Client: The target is 4-hydroxybenzoyl-CoA thioesterase: MRSNEHVERAVICPVPLRWGDMDPYGHVNNVEVIRVLEEARIAAFGVPVGTGEQVVPARIPLFSVLPEGTQALIAEHRVKYLRPLEYRNVPVEVRVWVVSAKAATLVLGFEILDAHDCAACVRAQTQLAFFIPESRTVLRLTREQRELLEPHTAPSPF

The starting design is a 72-residue minibinder: GEYERTVTVAQDLEPLAAALGSALDPDRRYRASYDETRGVFVIAEGDRRVTVSAEELLDAIEDPSLIEEALR

Predicted complex (target, then binder):
């Protein structure tokens, strides 16, 4: 049985859905789900330096404090569909938390909630690594940077 | 449940190969592909190949000694 620790530790990120990307029955397809996870990640952790402007502080301002040129490389999204995600013409709420953080790698947990009854429709995990292509350097988080993540750490959604 | 299904999506293959290469030897060039049937990454250098899960790939980026012998 999954704990509820992630509910208390997660940040909530509203993410708009796009009506044009629904399947013929009005359900959110897999490609749109991956895009939702990516948007939620940026909303939660901030815009990486040099890739956009961070106007409002991020909830967990990790990416926005890393050196310019740092990329969060995605190895794998693992996505569990619990029930169809309905388009309801309002943003869906996405719970975002940290499953584990090491020096150079990060595992994130996600839950996408139905906009009407707040039930979990999708649970996901994204595995990523930090890399600076210009110097071909794996970026290792400092202790201070990892401390930003500790309040938001909870077990895997799986 | 009966509706529940799980999907995996690999991403960023070439940059991940570069990250792994930088951890092992910055002059080496690795290629990465993903075998969807087996759910594994295939990392190649020349004629040498190794297969790793996403977890094993991240572990190798953290500590290259974990994969270094397989790629020798």
């Amino acid at each position: 049985m999954r704990s509820n620790e992630h509910v208390e530790r997660a940040v909530i990120c509203p993410v708009p859905l796009r009506w044009g990307d629904m399947d013929p029955y009005g359900h959110v397809n897999n490609v749109e789900v991956i895009r939702v996870l990516e948007e939620a990640r940026i909303a939660a952790f901030g815009v990486p330096v040099g890739t956009g402007e961070q106007v409002v502080p991020a909830r967990i301002p990790l990416f926005s404090v890393l050196p310019e040129g740092t990329q969060a490389l995605i190895a794998e999204h693992r996505v569990k569909y619990l029930r169809p995600l309905e388009y309801r013409n309002v943003p869906v709420e996405v719970r975002v938390w940290v499953v584990s953080a090491k020096a150079a790698t990060l595992v994130l947990g996600f839950e996408i909630l139905d906009a009407h009854d707040c039930a979990a429709c999708v649970r996901a995990q994204t595995q990523l690594a930090f890399f600076i292509p210009e110097s071909r350097t794996v970026l290792r988080l400092t202790r201070e940077q990892r401390e930003l993540l500790e309040p938001h750490t909870a077990p895997s959604p799986f | 449940g009966e509706y529940e299904r799980t999907v995996t999506v690999a991403q960023d293959l070439e940059p991940l190969a570069a990250a792994l290469g930088s951890a092992l030897d910055p002059d080496r060039r690795y290629r990465a592909s993903y075998d969807e049937t087996r759910g594994v990454f295939v990392i190649a250098e020349g004629d040498r190949r190794v297969t790793v899960s996403a977890e094993e790939l991240l572990d190798a980026i953290e500590d290259p000694s974990l994969i270094e012998e397989a790629l020798r």

Where do they meet?

Consultant: The binder's first strand pairs with the target's strand around His77 to Tyr81. Its first helix lies against target Leu73 and Phe131, and its second reaches target Lys102 to Thr105, Val138 and Arg140. All structures and outcomes here are computed rather than measured, with changes in binding reflecting how a model rates each predicted interface.

Client: Suppose we change binder Tyr3 to Phe. The tyrosine rests against target Tyr81, Arg83 and Pro84.

Consultant: That is predicted to be tolerated, with no real change. Phe3 holds no steady contact, so this loop's contacts seem dispensable. The starting sequence remains the working design.

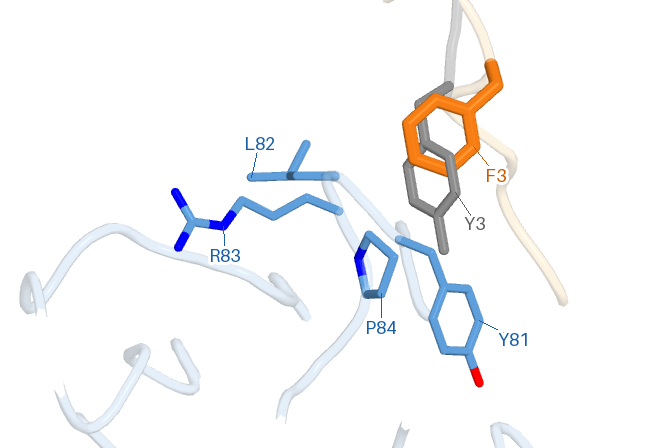
Tyr3 to Phe beside target Tyr81, Arg83 and Pro84, with the old side chain gray, the new one orange and target residues blue. The close-ups each come from a single predicted structure, whose polar contacts are dashed; the text goes by what most predictions agree on, which may be fewer bonds.

Client: What about Ala23 to Ile, in the first helix? The alanine has no lasting contact with the target.

Consultant: This candidate is less likely to bind, by the model. Ile23 reaches target Val138, which does not explain the loss. Possibly its branching next to the backbone suits the helix poorly.

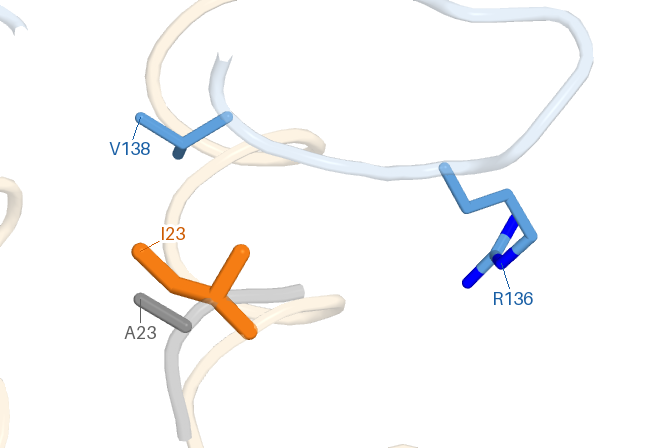
Ala23 to Ile, with target Arg136 and Val138.

Client: Binder Gln11 touches target Ile74, pairs with Ala75 through the backbone and hydrogen-bonds to His77. How does Gln11 to Phe fare?

Consultant: It is predicted to be severely damaging. Phe11 keeps none of those contacts. The ring cannot reproduce the amide's hydrogen bonding, and its bulk may dislodge the loop following the paired strand.

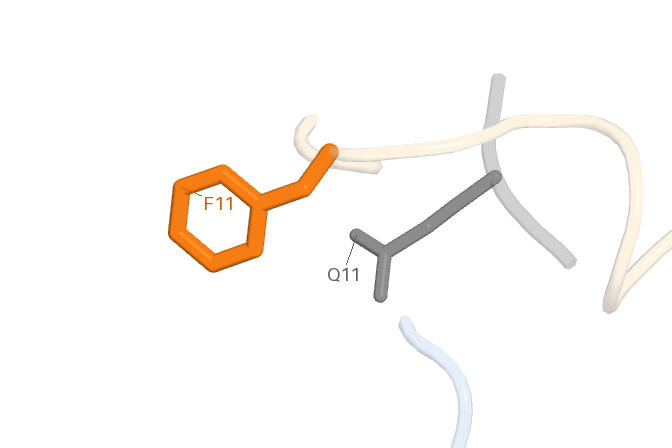
Gln11 to Phe, with the old binder overlaid on the new pose.

Client: And Ala19 to Gly, where the alanine sits against target Phe131?

Consultant: The model makes binding less likely. Gly19 loses Phe131 and only grazes target Arg136. Removing the methyl probably costs both hydrophobic contact and helix stability.

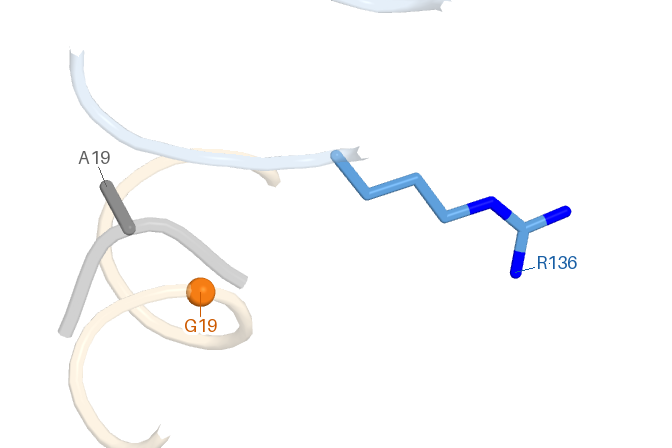
Ala19 to Gly near target Arg136, with the old binder overlaid on the new pose.

Client: In the second helix, Ala54 lies against target Glu76. What does Ala54 to Gln do?

Consultant: The replacement is predicted to be tolerated, leaving things about level. Gln54 trades that contact for a hydrogen bond to the backbone of target Ala75, apparently an even exchange. The working design keeps alanine.

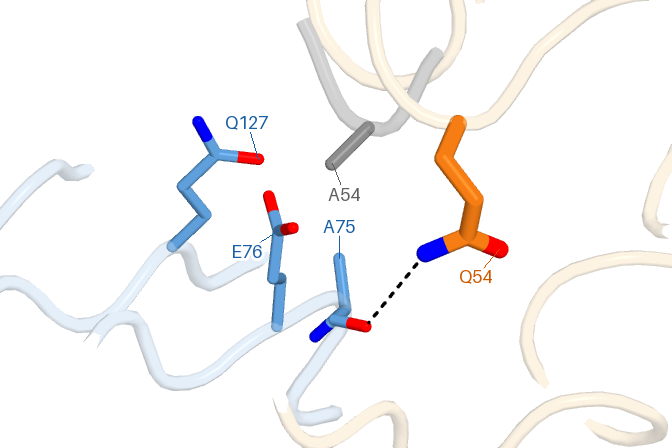
Ala54 to Gln, with target Ala75, Glu76 and Gln127.

Client: Binder Ala18 touches target Phe131. What happens with Ala18 to Glu?

Consultant: That candidate is more likely to bind, by the model. Glu18 still touches Phe131 and adds a salt bridge with target Arg136. Its carbon stem can lie along the ring while its acid meets the positive charge, which probably explains the gain. Glu18 enters the working design.

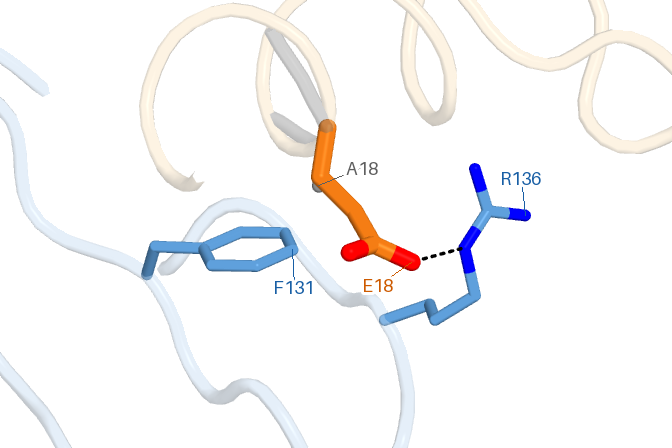
Ala18 to Glu, with target Phe131 and Arg136.

Client: Consider Glu62 to Asp. The glutamate nestles against target Lys102 to Thr105, hydrogen-bonding to the backbone of Ala103, Ala104 and Thr105 and to the Thr105 side chain. It also engages target Arg140 through a backbone hydrogen bond and a salt bridge.

Consultant: Shortening it is predicted to be damaging. Asp62 preserves the hydrogen bonds but loses the salt bridge and the close fit against Ala103 and Ala104. The shorter acid seemingly cannot serve both the loop and Arg140.

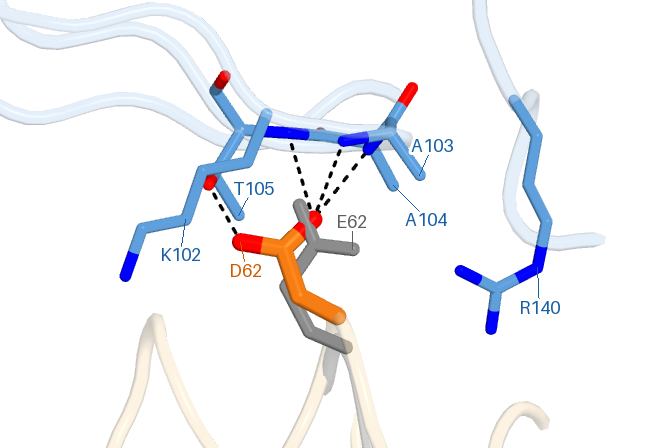
Glu62 to Asp, with target Lys102 to Thr105 and Arg140.

Client: How about Leu16 to Tyr? The leucine lies against target Leu73 and Ala75.

Consultant: Binding becomes far less likely, by the model. Tyr16 touches target Leu73 and Phe131 and hydrogen-bonds to Gln71, but the binder shifts, and its Val9 and Gln11 lose target His77. The ring is probably too large for this hydrophobic spot.

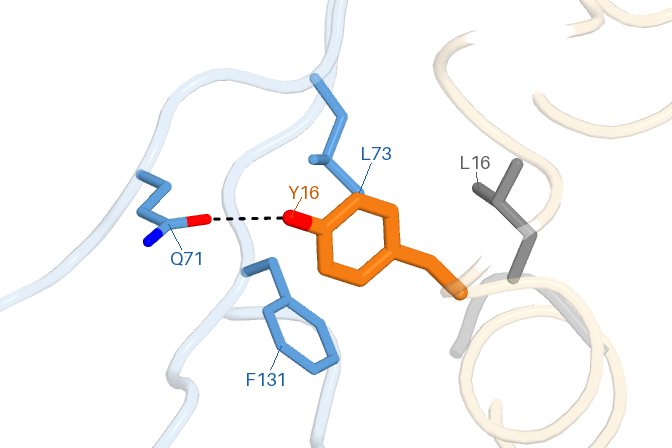
Leu16 to Tyr near target Gln71, Leu73 and Phe131, with the old binder overlaid on the new pose.

Client: Binder Glu18 now engages target Phe131 and Arg136. What of Glu18 to Trp?

Consultant: The prediction is that it is damaging. Trp18 merely brushes Phe131 and cannot form the salt bridge. Charge appears more useful here than aromatic bulk, so Glu18 stays.

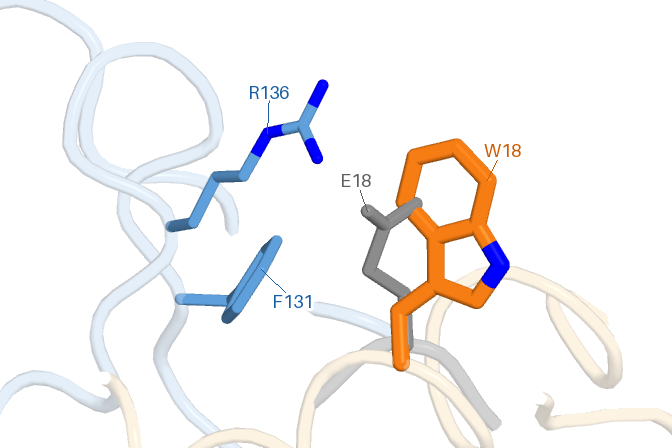
Glu18 to Trp, with target Phe131 and Arg136.

Client: Binder Tyr34, on the second strand, hydrogen-bonds to target Glu76. What follows from Tyr34 to Phe?

Consultant: This candidate is less likely to bind, by the model. Phe34 has no steady contact, and binder Phe41 loses target Ala75. Since only the hydroxyl is removed, its hydrogen bond probably matters.

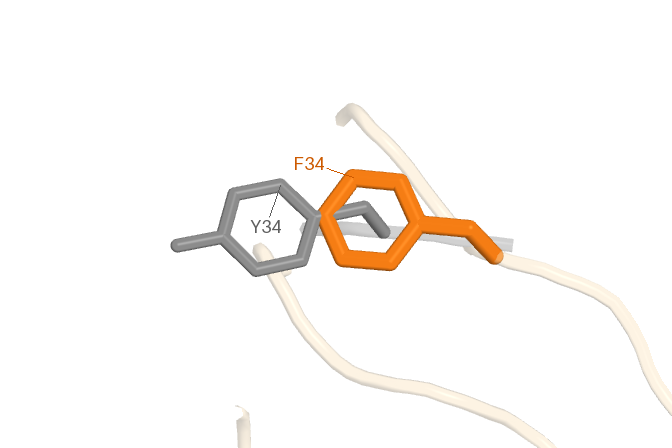
Tyr34 to Phe, with the old binder overlaid on the new pose.

Client: And Tyr34 to Glu, at that same contact with Glu76?

Consultant: It too is predicted to be damaging. Glu34 finds no stable partner, and binder Phe41 again leaves Ala75. A carboxylate cannot normally donate the hydrogen bond, and it may repel Glu76.

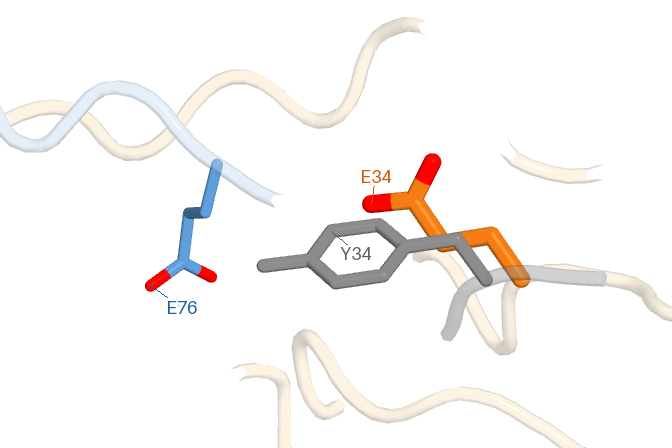
Tyr34 to Glu, with target Glu76.

Client: What about Glu62 to Arg, given the glutamate's bonds to the target's Ala103 to Thr105 stretch and Arg140?

Consultant: By the model, that is much less likely to bind. Arg62 only skims Ala104 and Arg140, and the bonding network disappears. A positive group is presumably unwelcome among backbone hydrogen-bond donors flanked by Lys102 and Arg140.

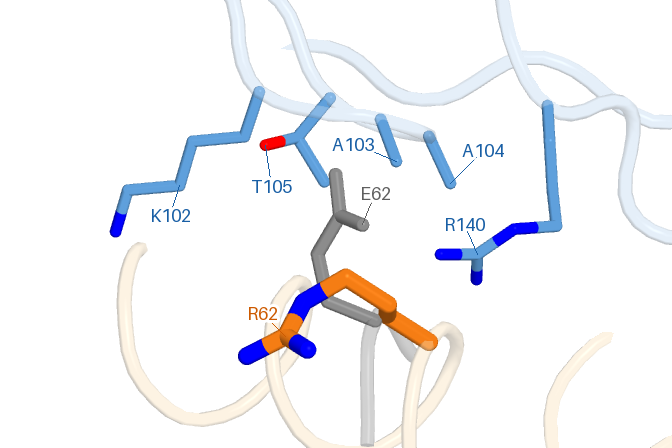
Glu62 to Arg, with target Lys102 to Thr105 and Arg140.

Client: Binder Gly39, on the third strand, has only faint contact with target Glu76. How is Gly39 to Ser?

Consultant: Predicted to be tolerated, with essentially no difference. Ser39 is just as marginal, probably too peripheral to matter, although contacts rearrange near the binder's N-terminus. It is not carried forward.

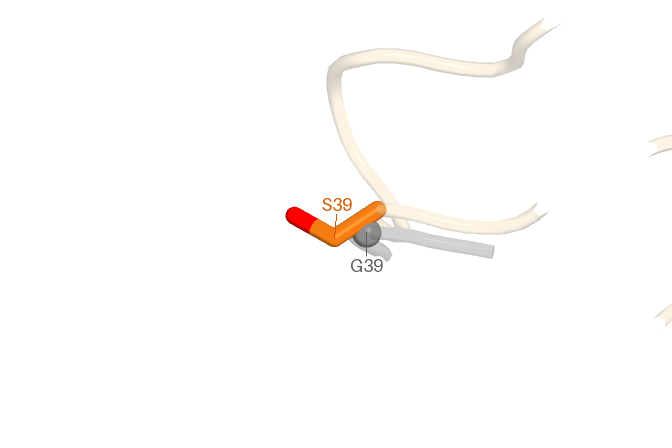
Gly39 to Ser in close-up.

Client: Take Leu58 to Tyr. The leucine sits against target Thr105, Gln127 and Leu128.

Consultant: The candidate is about as likely to bind as the working design, by the model. Tyr58 keeps those neighbors, adds target Ala75 and Ala129, and hydrogen-bonds to the backbone of Ala75 and Gln127. However, the pose shifts and binder Arg5 loses its backbone pairing with target Tyr81, perhaps cancelling the gains. Leu58 stays.

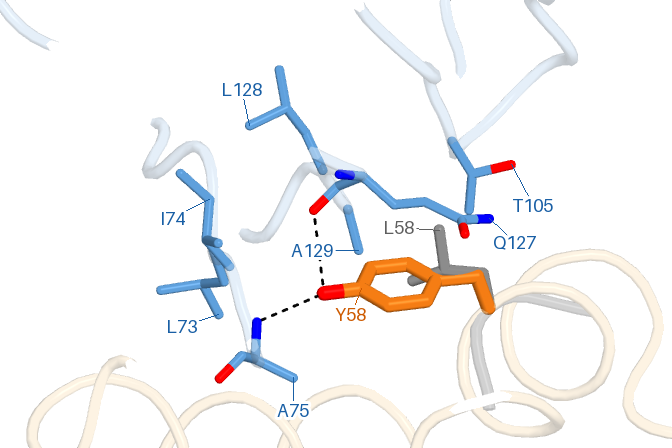
Leu58 to Tyr, with target Ala75, Thr105 and Gln127 to Ala129.

Client: Returning to the hydrogen bond with target Glu76, what does Tyr34 to Leu give?

Consultant: A replacement predicted to be damaging. Leu34 makes no lasting contact, and binder Phe41 loses Ala75, as with Phe34 and Glu34. Tyrosine's combination of reach and a hydroxyl donor seems to be what counts.

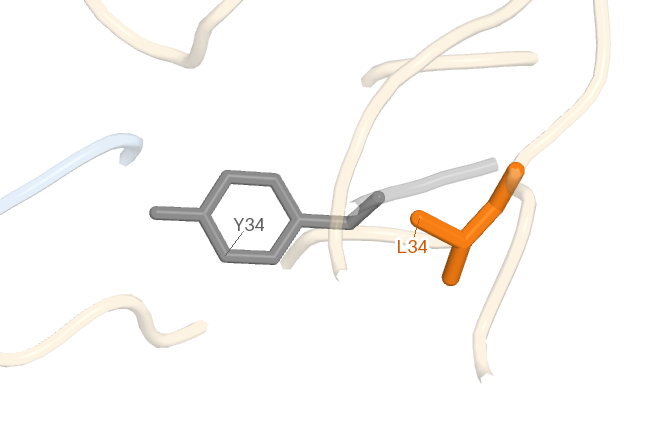
Tyr34 to Leu, with the old binder overlaid on the new pose.

Client: Binder Arg5 pairs with target Tyr81 through the backbone and also leans against it. What about Arg5 to Phe?

Consultant: The model rates this one less likely to bind. Phe5 keeps both interactions, so local contacts do not explain it. Farther along, binder Val9 loses target His77 and binder Gln11 loses its pairing with target Ala75, hinting at a loosened strand.

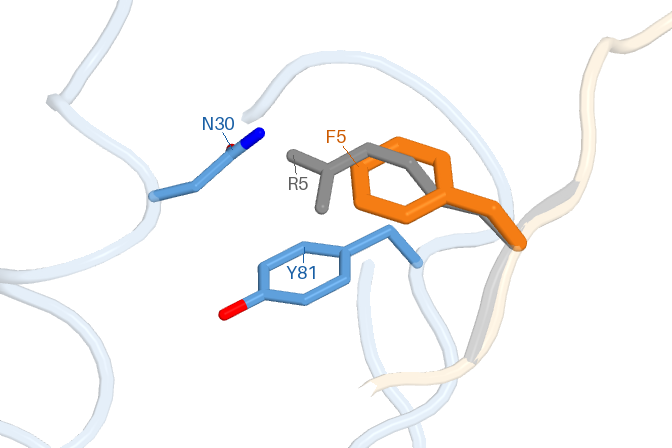
Arg5 to Phe, with target Asn30 and Tyr81.

Client: And Glu62 to Leu, where the acid bonds to the target loop and Arg140?

Consultant: That is predicted to be damaging. Leu62 rests against Ala104 and Arg140 but makes no hydrogen bonds or salt bridge. Hydrophobic contact seems a poor substitute in this polar site.

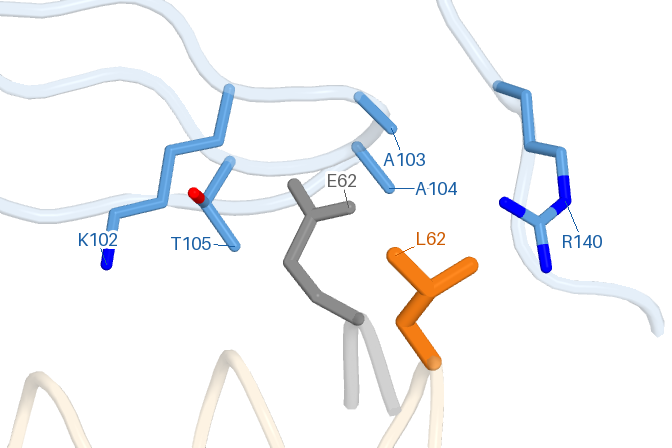
Glu62 to Leu, with target Lys102 to Thr105 and Arg140.

Client: What does Glu62 to Lys do to the same network?

Consultant: It is far less likely to bind, by the model, which cannot place the binder with confidence, so no new contacts can be trusted. Together with Arg62, it suggests that positive charge here costs more than simply losing the acid.

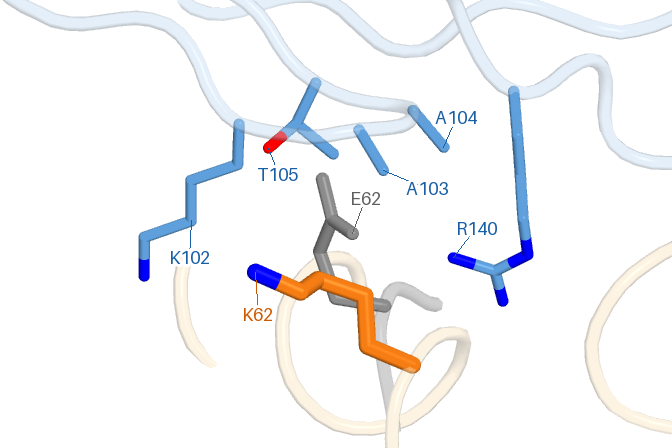
Glu62 to Lys overlaid on the earlier design's pose, with target Lys102 to Thr105 and Arg140.

Client: In the working design, Ala23 just grazes target Val138. How does Ala23 to Leu fare?

Consultant: It is predicted to be advantageous, and joins the working design. Leu23 settles against Val138, while binder Ile61 gains target Thr105 and binder Glu4 forms a salt bridge with target Lys80. Ile23 also reached Val138, so contact alone is not the explanation. Leucine's shape and greater helix preference may be, although isoleucine was assessed before Glu18 was present.

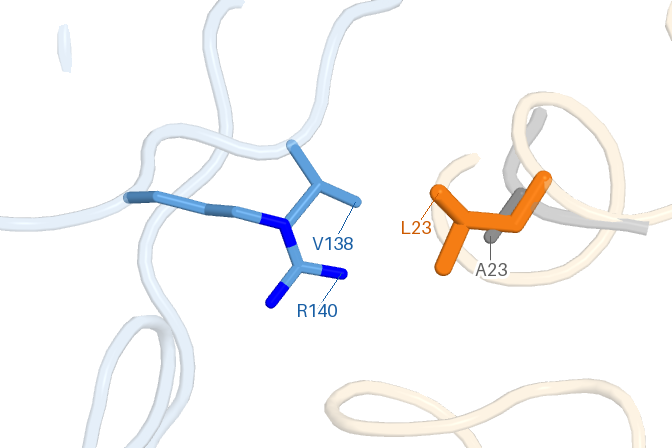
Ala23 to Leu, with target Val138 and Arg140.

Client: Which design is best overall?

Consultant: The one carrying Ala18 to Glu and Ala23 to Leu, which the model finds far more likely to bind than the start, with a confidently predicted interface: GEYERTVTVAQDLEPLAEALGSLLDPDRRYRASYDETRGVFVIAEGDRRVTVSAEELLDAIEDPSLIEEALR

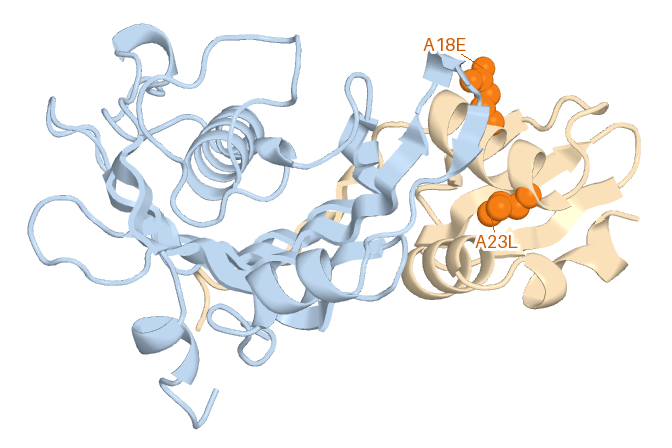
The final complex, with the target pale blue, the binder pale orange and the changed side chains as orange spheres.

Client: So what does this target want from a binder?

Consultant: The predictions favor a paired strand supported by well-fitted side chains. Binder Arg5, Val7 and Val9 pair with target Tyr81, Val79 and His77, followed by Gln11 hydrogen-bonding to His77. Binder Tyr34 supplies a hydroxyl for target Glu76, and binder Glu62 a full-length acid for the target's Ala103 to Thr105 stretch and Arg140.

In the first helix, they favor Leu16 against target Leu73 and Ala75, Ala19 against Phe131, and Leu23 against Val138. Position 18 prefers glutamate, though its salt bridge with target Arg136 is absent from the final model and so uncertain.

Binder positions 3, 39, 54 and 58 accept the replacements tried, without gain. The predictions argue against glycine at 19, isoleucine at 23 and aromatic rings at 5 and 18, and most strongly against phenylalanine at 11, tyrosine at 16 and positive charge at 62.